# Changing a nanobody against an acylphosphatase

The target was an acylphosphatase from Alphaproteobacteria.

Target sequence: MSAPDENRIARHLLIRGRVQGVGFRYWAASEAERRGLAGWVRNRRDGAVELVAAGPAEVVEDFVAACRRGPFRARVDRVEIDAAGEAERANMSADGSFAVLHTI

Starting nanobody, numbered sequentially like the target: QVQLVESGGGLVQPGRSLRLSCAASGYILSEWATAWYRQAPGKQRELVASIYPSGYTEYADSVKGRFTISRDNGKNTVYLQMNSLKPEDTAVYYCNVIYLGYWGQGTQVTVSS

In silico complex, binder last:
């Protein structure tokens, strides 16, 4: 991949509300895949959905906006956003795909 | 079934232009990030240009200012307009949905004097 690195970002999101058991992870994976974003999504035992999305900044921000709405059955109360750190990036697939990870 | 078919390649002189087309069945290209890639003999396939559902586009540094990716949603087709072609642009060009693992035959572009 030879695209300029300065236009690419990775965001880490913690999504809270009625967001588990409503298809959020698979909806998020589908939305990320359509947008060509790398990253991952998982449930957390505290009830949040956690994800990393990486790609062109404008594409990532569009995806974040979609996550604030969520799938039809979700109620998104809060989205906590920061830059993805080394630990969050370590779960990313080498081929640049978007994965659903196990619950932690 | 998903099919992506490239066309529009040919033999051209340096400095000339070509427009490549990528027609799809099984995908609605306006809903999927799509890209043009190229592979020269003995080289790895490289990303050339991307277009995203939002309309955002990206280009490899080697083609910036010369190539334009675009989409016609009514025809479910993505284009690559290649201007100011150089011998270094000689390659087989492929279109694909980003991260999809299936490749078509591609379309050959040869730029030579």
């Amino acid at each position: 991949m030879s695209a300029p690195d300065e236009n690419r970002i990775a965001r880490h999101l913690l999504i809270r509300g009625r967001v588990q058991g409503v298809g959020f992870r698979y909806w998020a994976a589908s939305e990320a895949e359509r947008r060509g974003l790398a990253g991952w999504v998982r449930n957390r035992r505290d009830g949040a959905v956690e994800l990393v999305a990486a790609g062109p900044a404008e594409v990532v921000e569009d995806f974040v906006a979609a996550c604030r709405r969520g799938p039809f059955r979700a109620r998104v109360d809060r989205v906590e956003i920061d830059a993805a750190g080394e630990a969050e990036r370590a779960n990313m697939s080498a081929d640049g795909s978007f994965a659903v990870l196990h619950t932690i | 079934q998903v099919q992506l078919v490239e066309s529009g390649g040919g033999l051209v002189q340096p400095g000339r232009s070509l427009r490549l087309s990528c027609a799809a069945s099984g995908y609605i290209l306006s809903e999927w990030a799509t890209a043009w890639y190229r592979q020269a003999p003995g080289k790895q396939r490289e990303l050339v240009a991307s277009i995203y559902p939002s309309g955002y586009t990206e280009y490899a540094d080697s083609v910036k200012g010369r190539f334009t990716i675009s989409r016609d949603n009514g025809k479910n087709t993505v284009y690559l307009q290649m201007n100011s072609l150089k011998p270094e642009d000689t390659a087989v060009y492929y279109c694909n949905v980003i991260y999809l693992g299936y490749w078509g035959q591609g379309t050959q572009v040869t730029v030579s004097s």

All structures here were computed, and every binding outcome is a prediction from those models, not a measurement.

## 1. P53D and E58R

In the binder's CDR2, P53 grazed target R34 and R35, while E58 formed a salt bridge with target R8 and rested against target P56. With P53D and E58R included, the binder was predicted to fall far behind the start. No reliable pose emerged. Arginine facing R8 might turn attraction into repulsion, although either change could have been responsible.

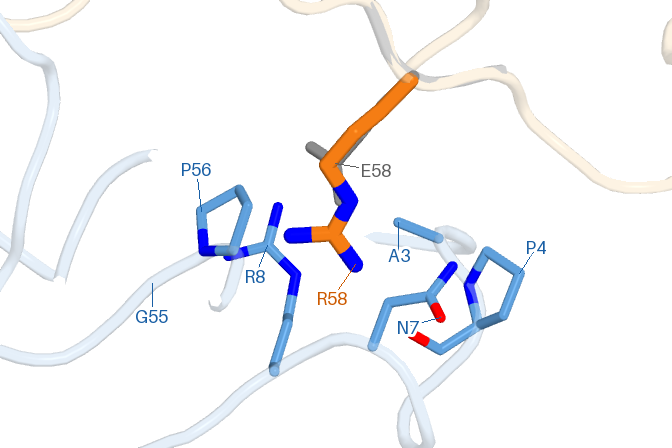
E58R overlaid on the earlier pose near target R8 and P56, with the old side chain gray, the new one orange and target residues blue. These views use one predicted model apiece and draw its polar contacts as dashes; the description keeps to bonds found in a majority of the models.

## 2. P53S and E58Q

The same two binder positions took neutral, polar side chains. P53S with E58Q appeared highly detrimental to predicted binding, again with no dependable pose. Losing the salt bridge or proline's hold on the loop shape could explain it.

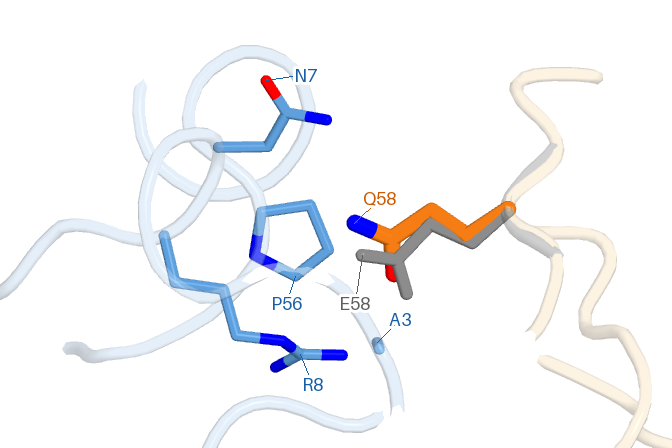
E58Q overlaid on the earlier pose near target R8 and P56.

## 3. P53A and Y56R

Binder Y56, also in CDR2, lay against target P56, E58 and V59. When Y56R went in alongside P53A, predicted affinity fell steeply, and the binder could not be placed confidently. A flexible, charged arginine may substitute poorly for a ring lying on proline and valine, but P53 had changed too.

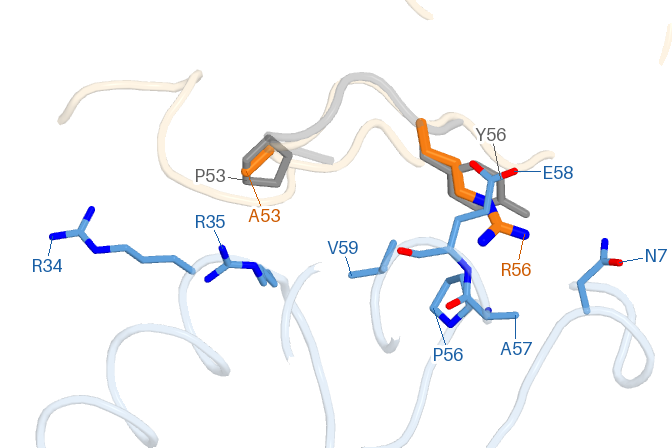
Y56R and P53A overlaid on the earlier pose near target R34, R35, P56, E58 and V59.

## 4. E58Q and Y59S

Binder E58 still paired with target R8, and neighboring Y59 brushed target P4. Modeled together, E58Q and Y59S appeared to enhance binding, and this mutant became the working design.

Binder Q58 hydrogen-bonded to target D5 and stayed against target P56, while S59 had no lasting contact. Binder Y52 lost its packing on target R35, and both Y52 and Y56 lost theirs on target P56. A neutral amide may suit the acidic D5, though neither change was isolated. The R8 salt bridge was evidently dispensable, casting suspicion on P53S in mutant 2.

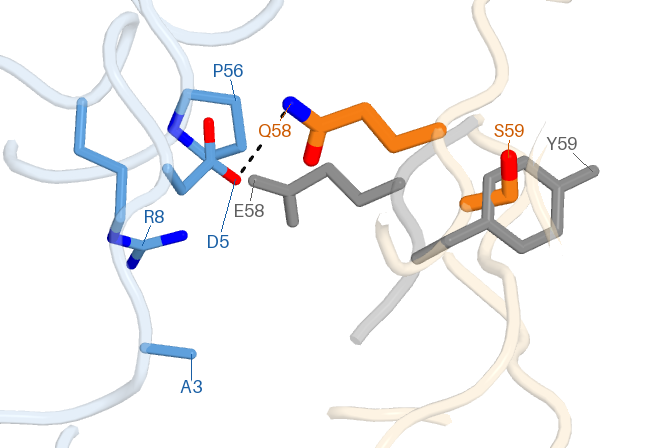
E58Q and Y59S with target A3, D5, R8 and P56.

## 5. Y52W and I98V

Binder Y52 sat against target V59, and I98 in CDR3 skimmed target G36. The short version for Y52W with I98V: likely much worse binding. No trustworthy pose was found. Tryptophan may have been too bulky, though the shorter valine could also have contributed.

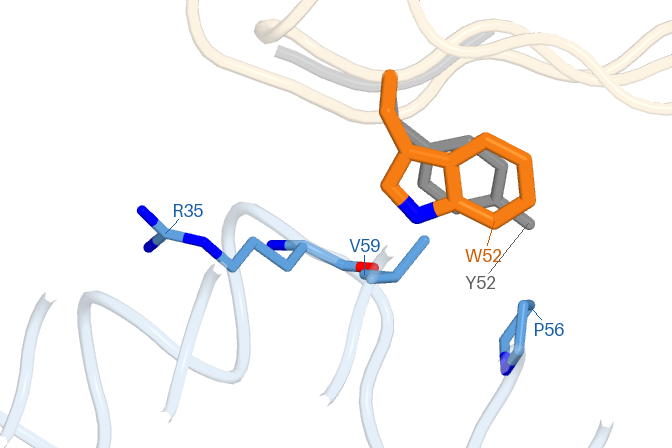
Y52W overlaid on the earlier pose near target R35, P56 and V59.

## 6. S54N and G101P

Binder S54 in CDR2 just reached target D62, while G101 in CDR3 had no stable contact. With S54N and G101P, the binder was expected to outbind the working design, and both were kept.

Binder N54 packed against target D62, Y52 and Y56 regained target P56, and Q58 met target P4. Asparagine's extra reach may have helped seat CDR2. Binder P101 remained out of steady contact but might have stiffened CDR3, so the credit could not be divided.

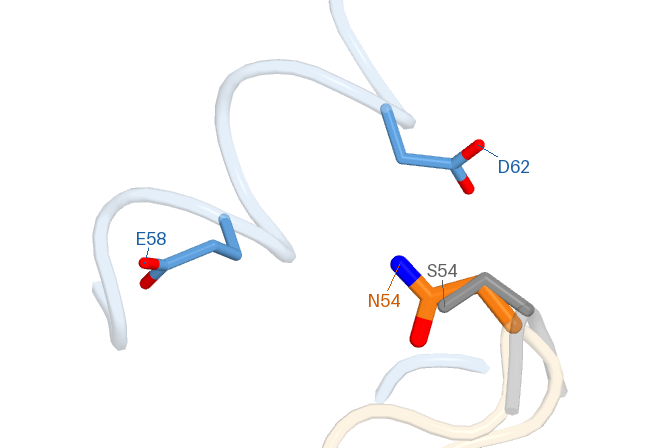
S54N with target E58 and D62.

## 7. L100R

Binder L100 in CDR3 made no consistent contact with the target. L100R appeared beneficial to predicted binding and was carried forward. The arginine found no steady partner in this model either, and binder Y99 lost its hydrogen bond to the backbone of target G96. These contacts did not explain the gain.

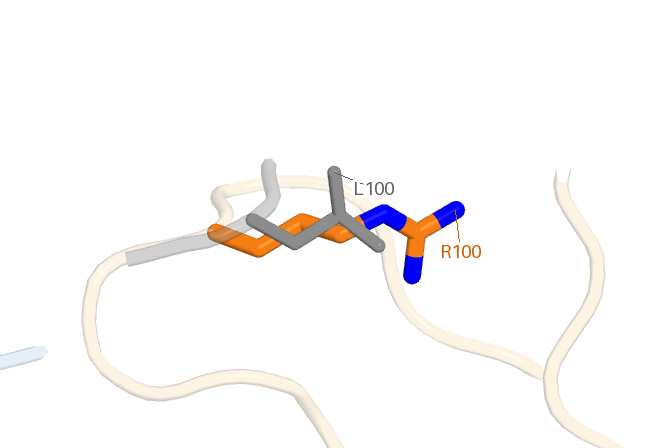
L100R, with no target residue close enough to draw.

## 8. A33N and Y99F

Binder A33 in CDR1 made a backbone-to-backbone hydrogen bond with target R34 and packed against R35. Binder Y99 covered target G36 and G96. When A33N and Y99F were introduced, computed affinity dropped sharply, leaving no convincing pose. Backbones this close may leave little room beyond alanine's methyl group, although the lost tyrosine hydroxyl could also have mattered.

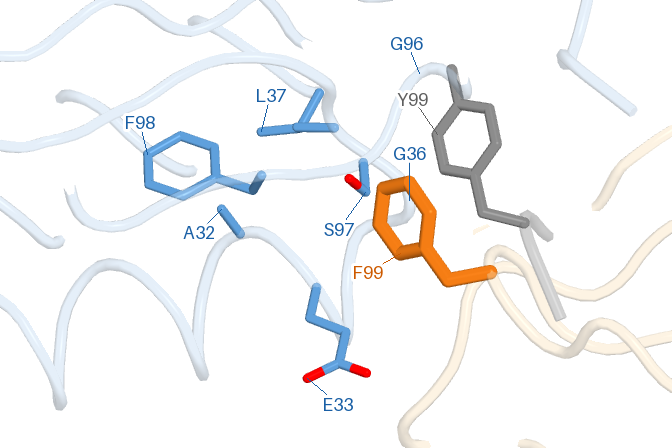
Y99F overlaid on the earlier pose near target E33, G36, L37 and G96.

## 9. A33E and Y56K

Binder A33 sat against target R34 and R35, and Y56 against target P56, E58 and V59. The modeled pair, A33E and Y56K, appeared to impair binding severely, and its placement was uncertain. Each new residue had an opposite charge nearby, but that probably could not offset crowding at 33 or the missing ring at 56.

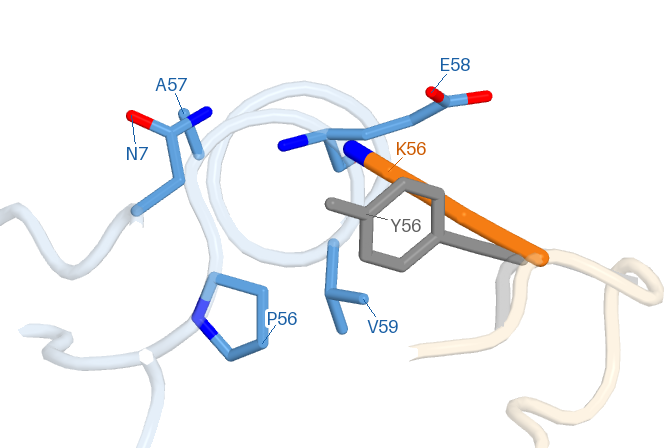
Y56K overlaid on the earlier pose near target P56, E58 and V59.

## 10. Y52E and Y99V

Binder Y52 now touched target P56 and V59, while Y99 lay over target G36 and G96. For Y52E with Y99V, the forecast was far weaker binding. The model offered no credible pose. Glutamate would suit the nonpolar patch poorly, and valine may have been too short to reach the target's loops.

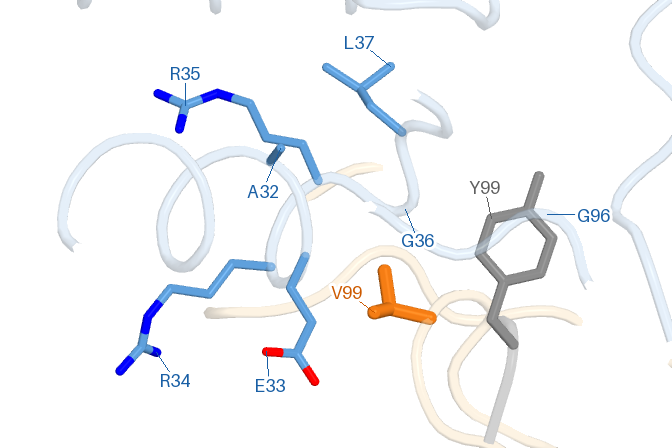
Y99V overlaid on the earlier pose near target E33, G36, L37 and G96.

## 11. N54Y

Binder N54 lightly touched target E58, V59 and D62. Carrying N54Y, the binder was predicted to trail the working design badly. The tyrosine packed on target V59 and D62, but binder Y52 and Y56 lost target P56, and framework Y37 lost target M1. The large ring probably gained its contacts by displacing its neighbors.

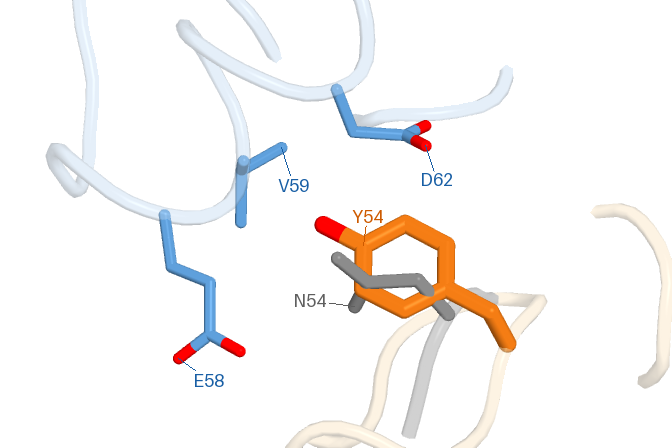
N54Y with target E58, V59 and D62.

## 12. P53I and Y56V

Binder P53 grazed target R34 and R35, and Y56 spanned target P56, E58 and V59. P53I with Y56V looked very damaging to predicted binding.

Binder I53 packed on target R35, but V56 kept only target E58. Binder E31 lost its salt bridge to target R34, and framework contacts with target M1 and P4 disappeared. New hydrogen bonds to target R8, R34 and G96 apparently did not compensate for the lost packing and charge pairing.

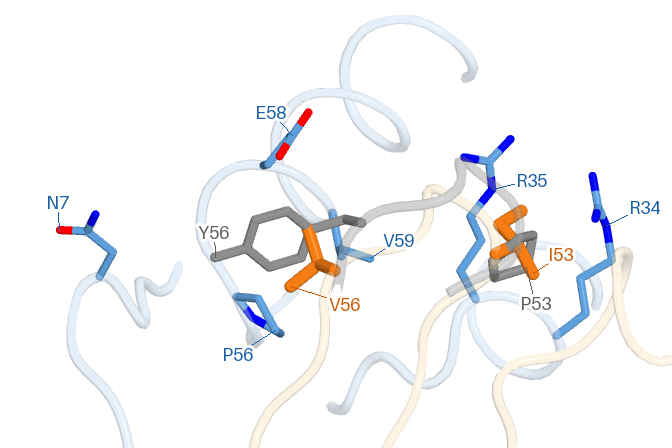
Y56V and P53I with target R34, R35, P56, E58 and V59.

## 13. Y99M

Binder Y99 rested on target G36 and G96. When Y99M went in, predicted affinity rose, and the change joined the working design. Methionine gave up target G96 but packed against E33, G36 and L37. Its long, flexible side chain probably followed this surface better than a rigid ring did.

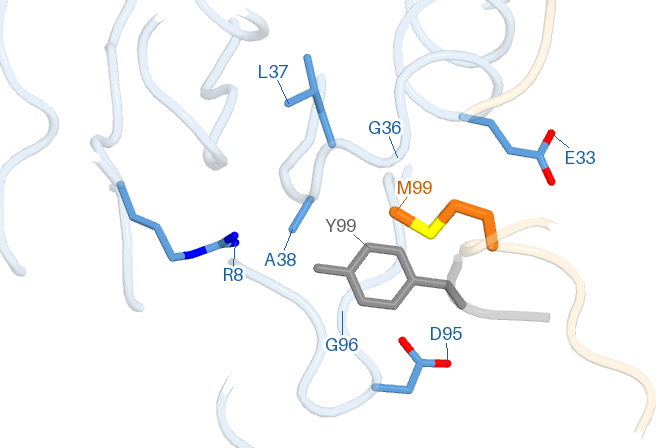
Y99M with target E33, G36, L37 and G96.

## 14. W32Q

Binder W32 in CDR1 leaned on E33 and R34 of a target helix. In the model, W32Q appeared to weaken binding greatly. Glutamine only skimmed target R34, and binder E31 traded its salt bridge with that arginine for a backbone hydrogen bond. Tryptophan's broad face may both cover the helix and position R34 for pairing.

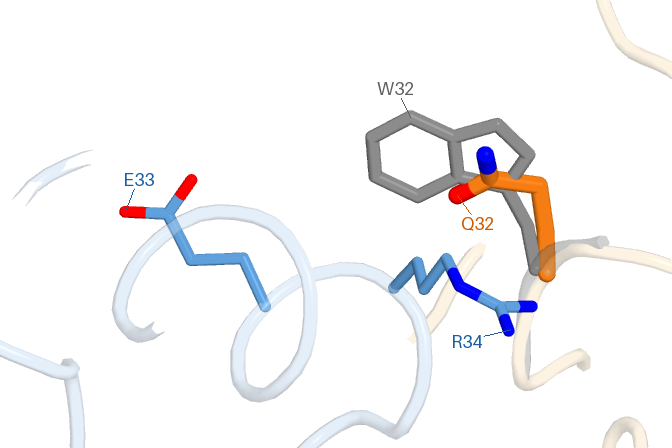
W32Q with target E33 and R34.

## 15. Y56F

Binder Y56 contacted target P56, E58 and V59. The short version for Y56F: likely no change in binding, so tyrosine stayed. Phenylalanine kept target P56 and E58, though not V59, suggesting that the ring mattered more than the hydroxyl.

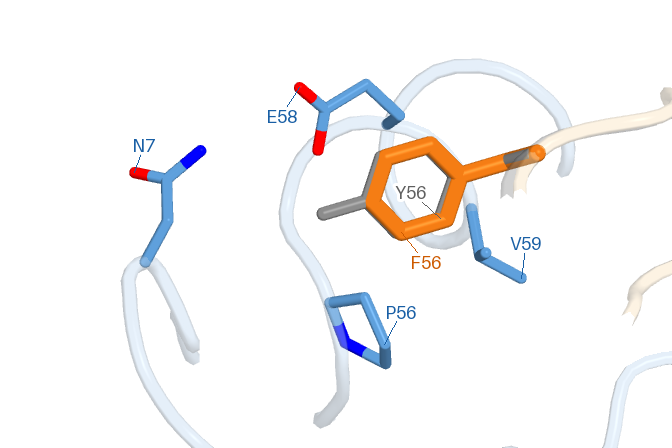
Y56F with target P56, E58 and V59.

## 16. E31D and A33D

Binder E31 and A33 both held target R34, through a salt bridge and a backbone hydrogen bond respectively. With E31D and A33D included, the binder was expected to do far worse than the working design. No clear pose resulted. Aspartate might fall short at 31, crowd the backbone pairing at 33, or both.

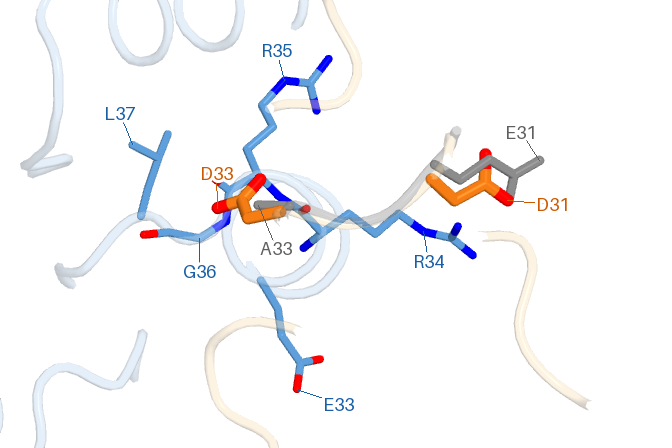
A33D and E31D overlaid on the earlier pose near target E33, R34 and R35.

## 17. W32H

Binder W32, packed on target E33 and R34, was replaced by a smaller aromatic residue. W32H appeared strongly detrimental to computed binding. Histidine retained only target R34, and binder E31 again exchanged its salt bridge for a backbone hydrogen bond. A like-charge encounter between binder D61 and target E6 eased, but ring size seemed to count for more.

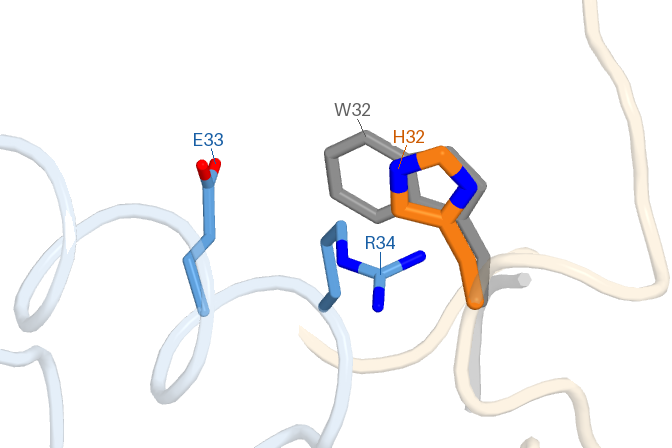
W32H with target E33 and R34.

## 18. S59I

Binder S59 made only glancing contact with target P4. When S59I was introduced, predicted affinity held, and serine was retained. Isoleucine merely brushed target P4 and D5, and binder D61 was no longer close to target E6. Position 59 was probably too peripheral for this change to matter.

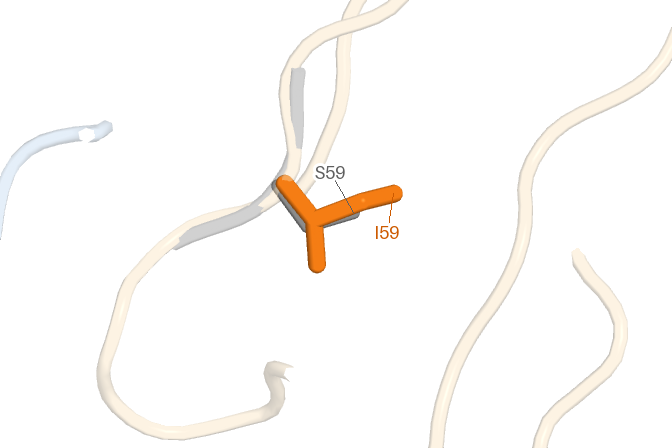
S59I, with no target residue near enough to draw.

## 19. Y56D

Binder Y56 still lay across target P56, E58 and V59. Modeled alone, Y56D appeared to impair binding drastically, and no reliable pose remained. Aspartate removed the ring and would put a negative charge near target E58, both plausible causes.

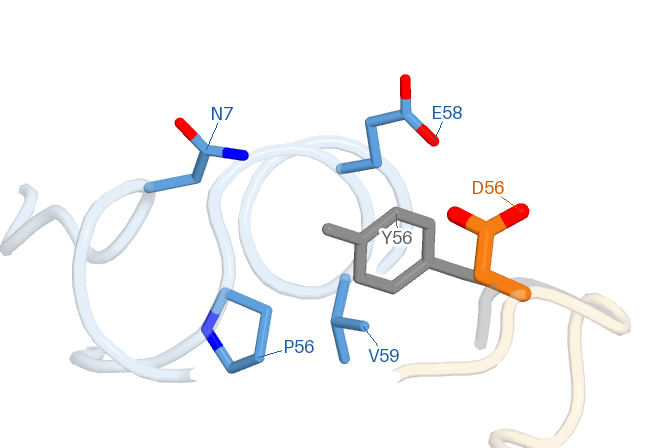
Y56D overlaid on the earlier pose near target P56, E58 and V59.

## The final design

The best design was mutant 13, which carried S54N, E58Q, Y59S, Y99M, L100R and G101P and was predicted to bind far better than the start.

Final sequence: QVQLVESGGGLVQPGRSLRLSCAASGYILSEWATAWYRQAPGKQRELVASIYPNGYTQSADSVKGRFTISRDNGKNTVYLQMNSLKPEDTAVYYCNVIMRPYWGQGTQVTVSS

Its interface was modeled with confidence. Binder N54 now hydrogen-bonded to the backbone of target E58, and binder R100 formed a salt bridge with target E33, a possible clue to the gain in mutant 7.

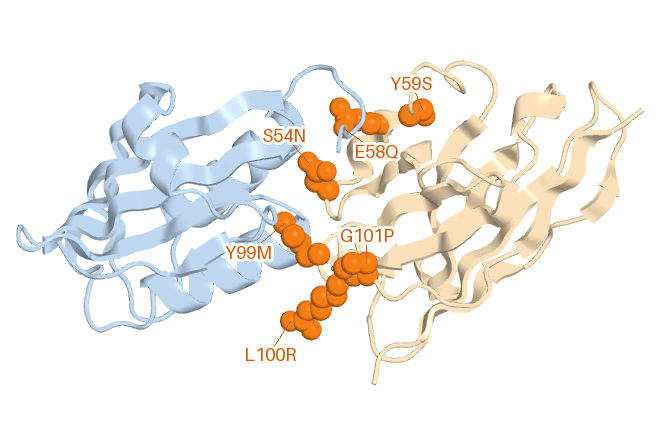
The final complex, with the target pale blue, the binder pale orange and side chains that differ from the start as orange spheres.

## What this target wants

Along target E33 to L37, the predictions favored a large aromatic at binder 32, a flexible nonpolar methionine at 99 and a positive charge at 100. They also supported keeping binder E31 paired with target R34 and a small alanine at 33, though these two were altered only alongside other changes.

Around target P56, E58, V59 and D62, they favored tyrosine or phenylalanine at binder 56, tyrosine at 52 and a compact polar residue at 54. Binder Q58, S59 and P101 each arrived in a favorable pair, so their individual value remained uncertain.

The predictions argued against shrinking binder W32, placing a bulky ring at 54 or removing the ring at 56. Every mutant that replaced binder P53, Y52 or A33 also fared far worse, though always with a second change. Throughout, a nearby opposite charge seemed a poor reason to give up a side chain that already fitted.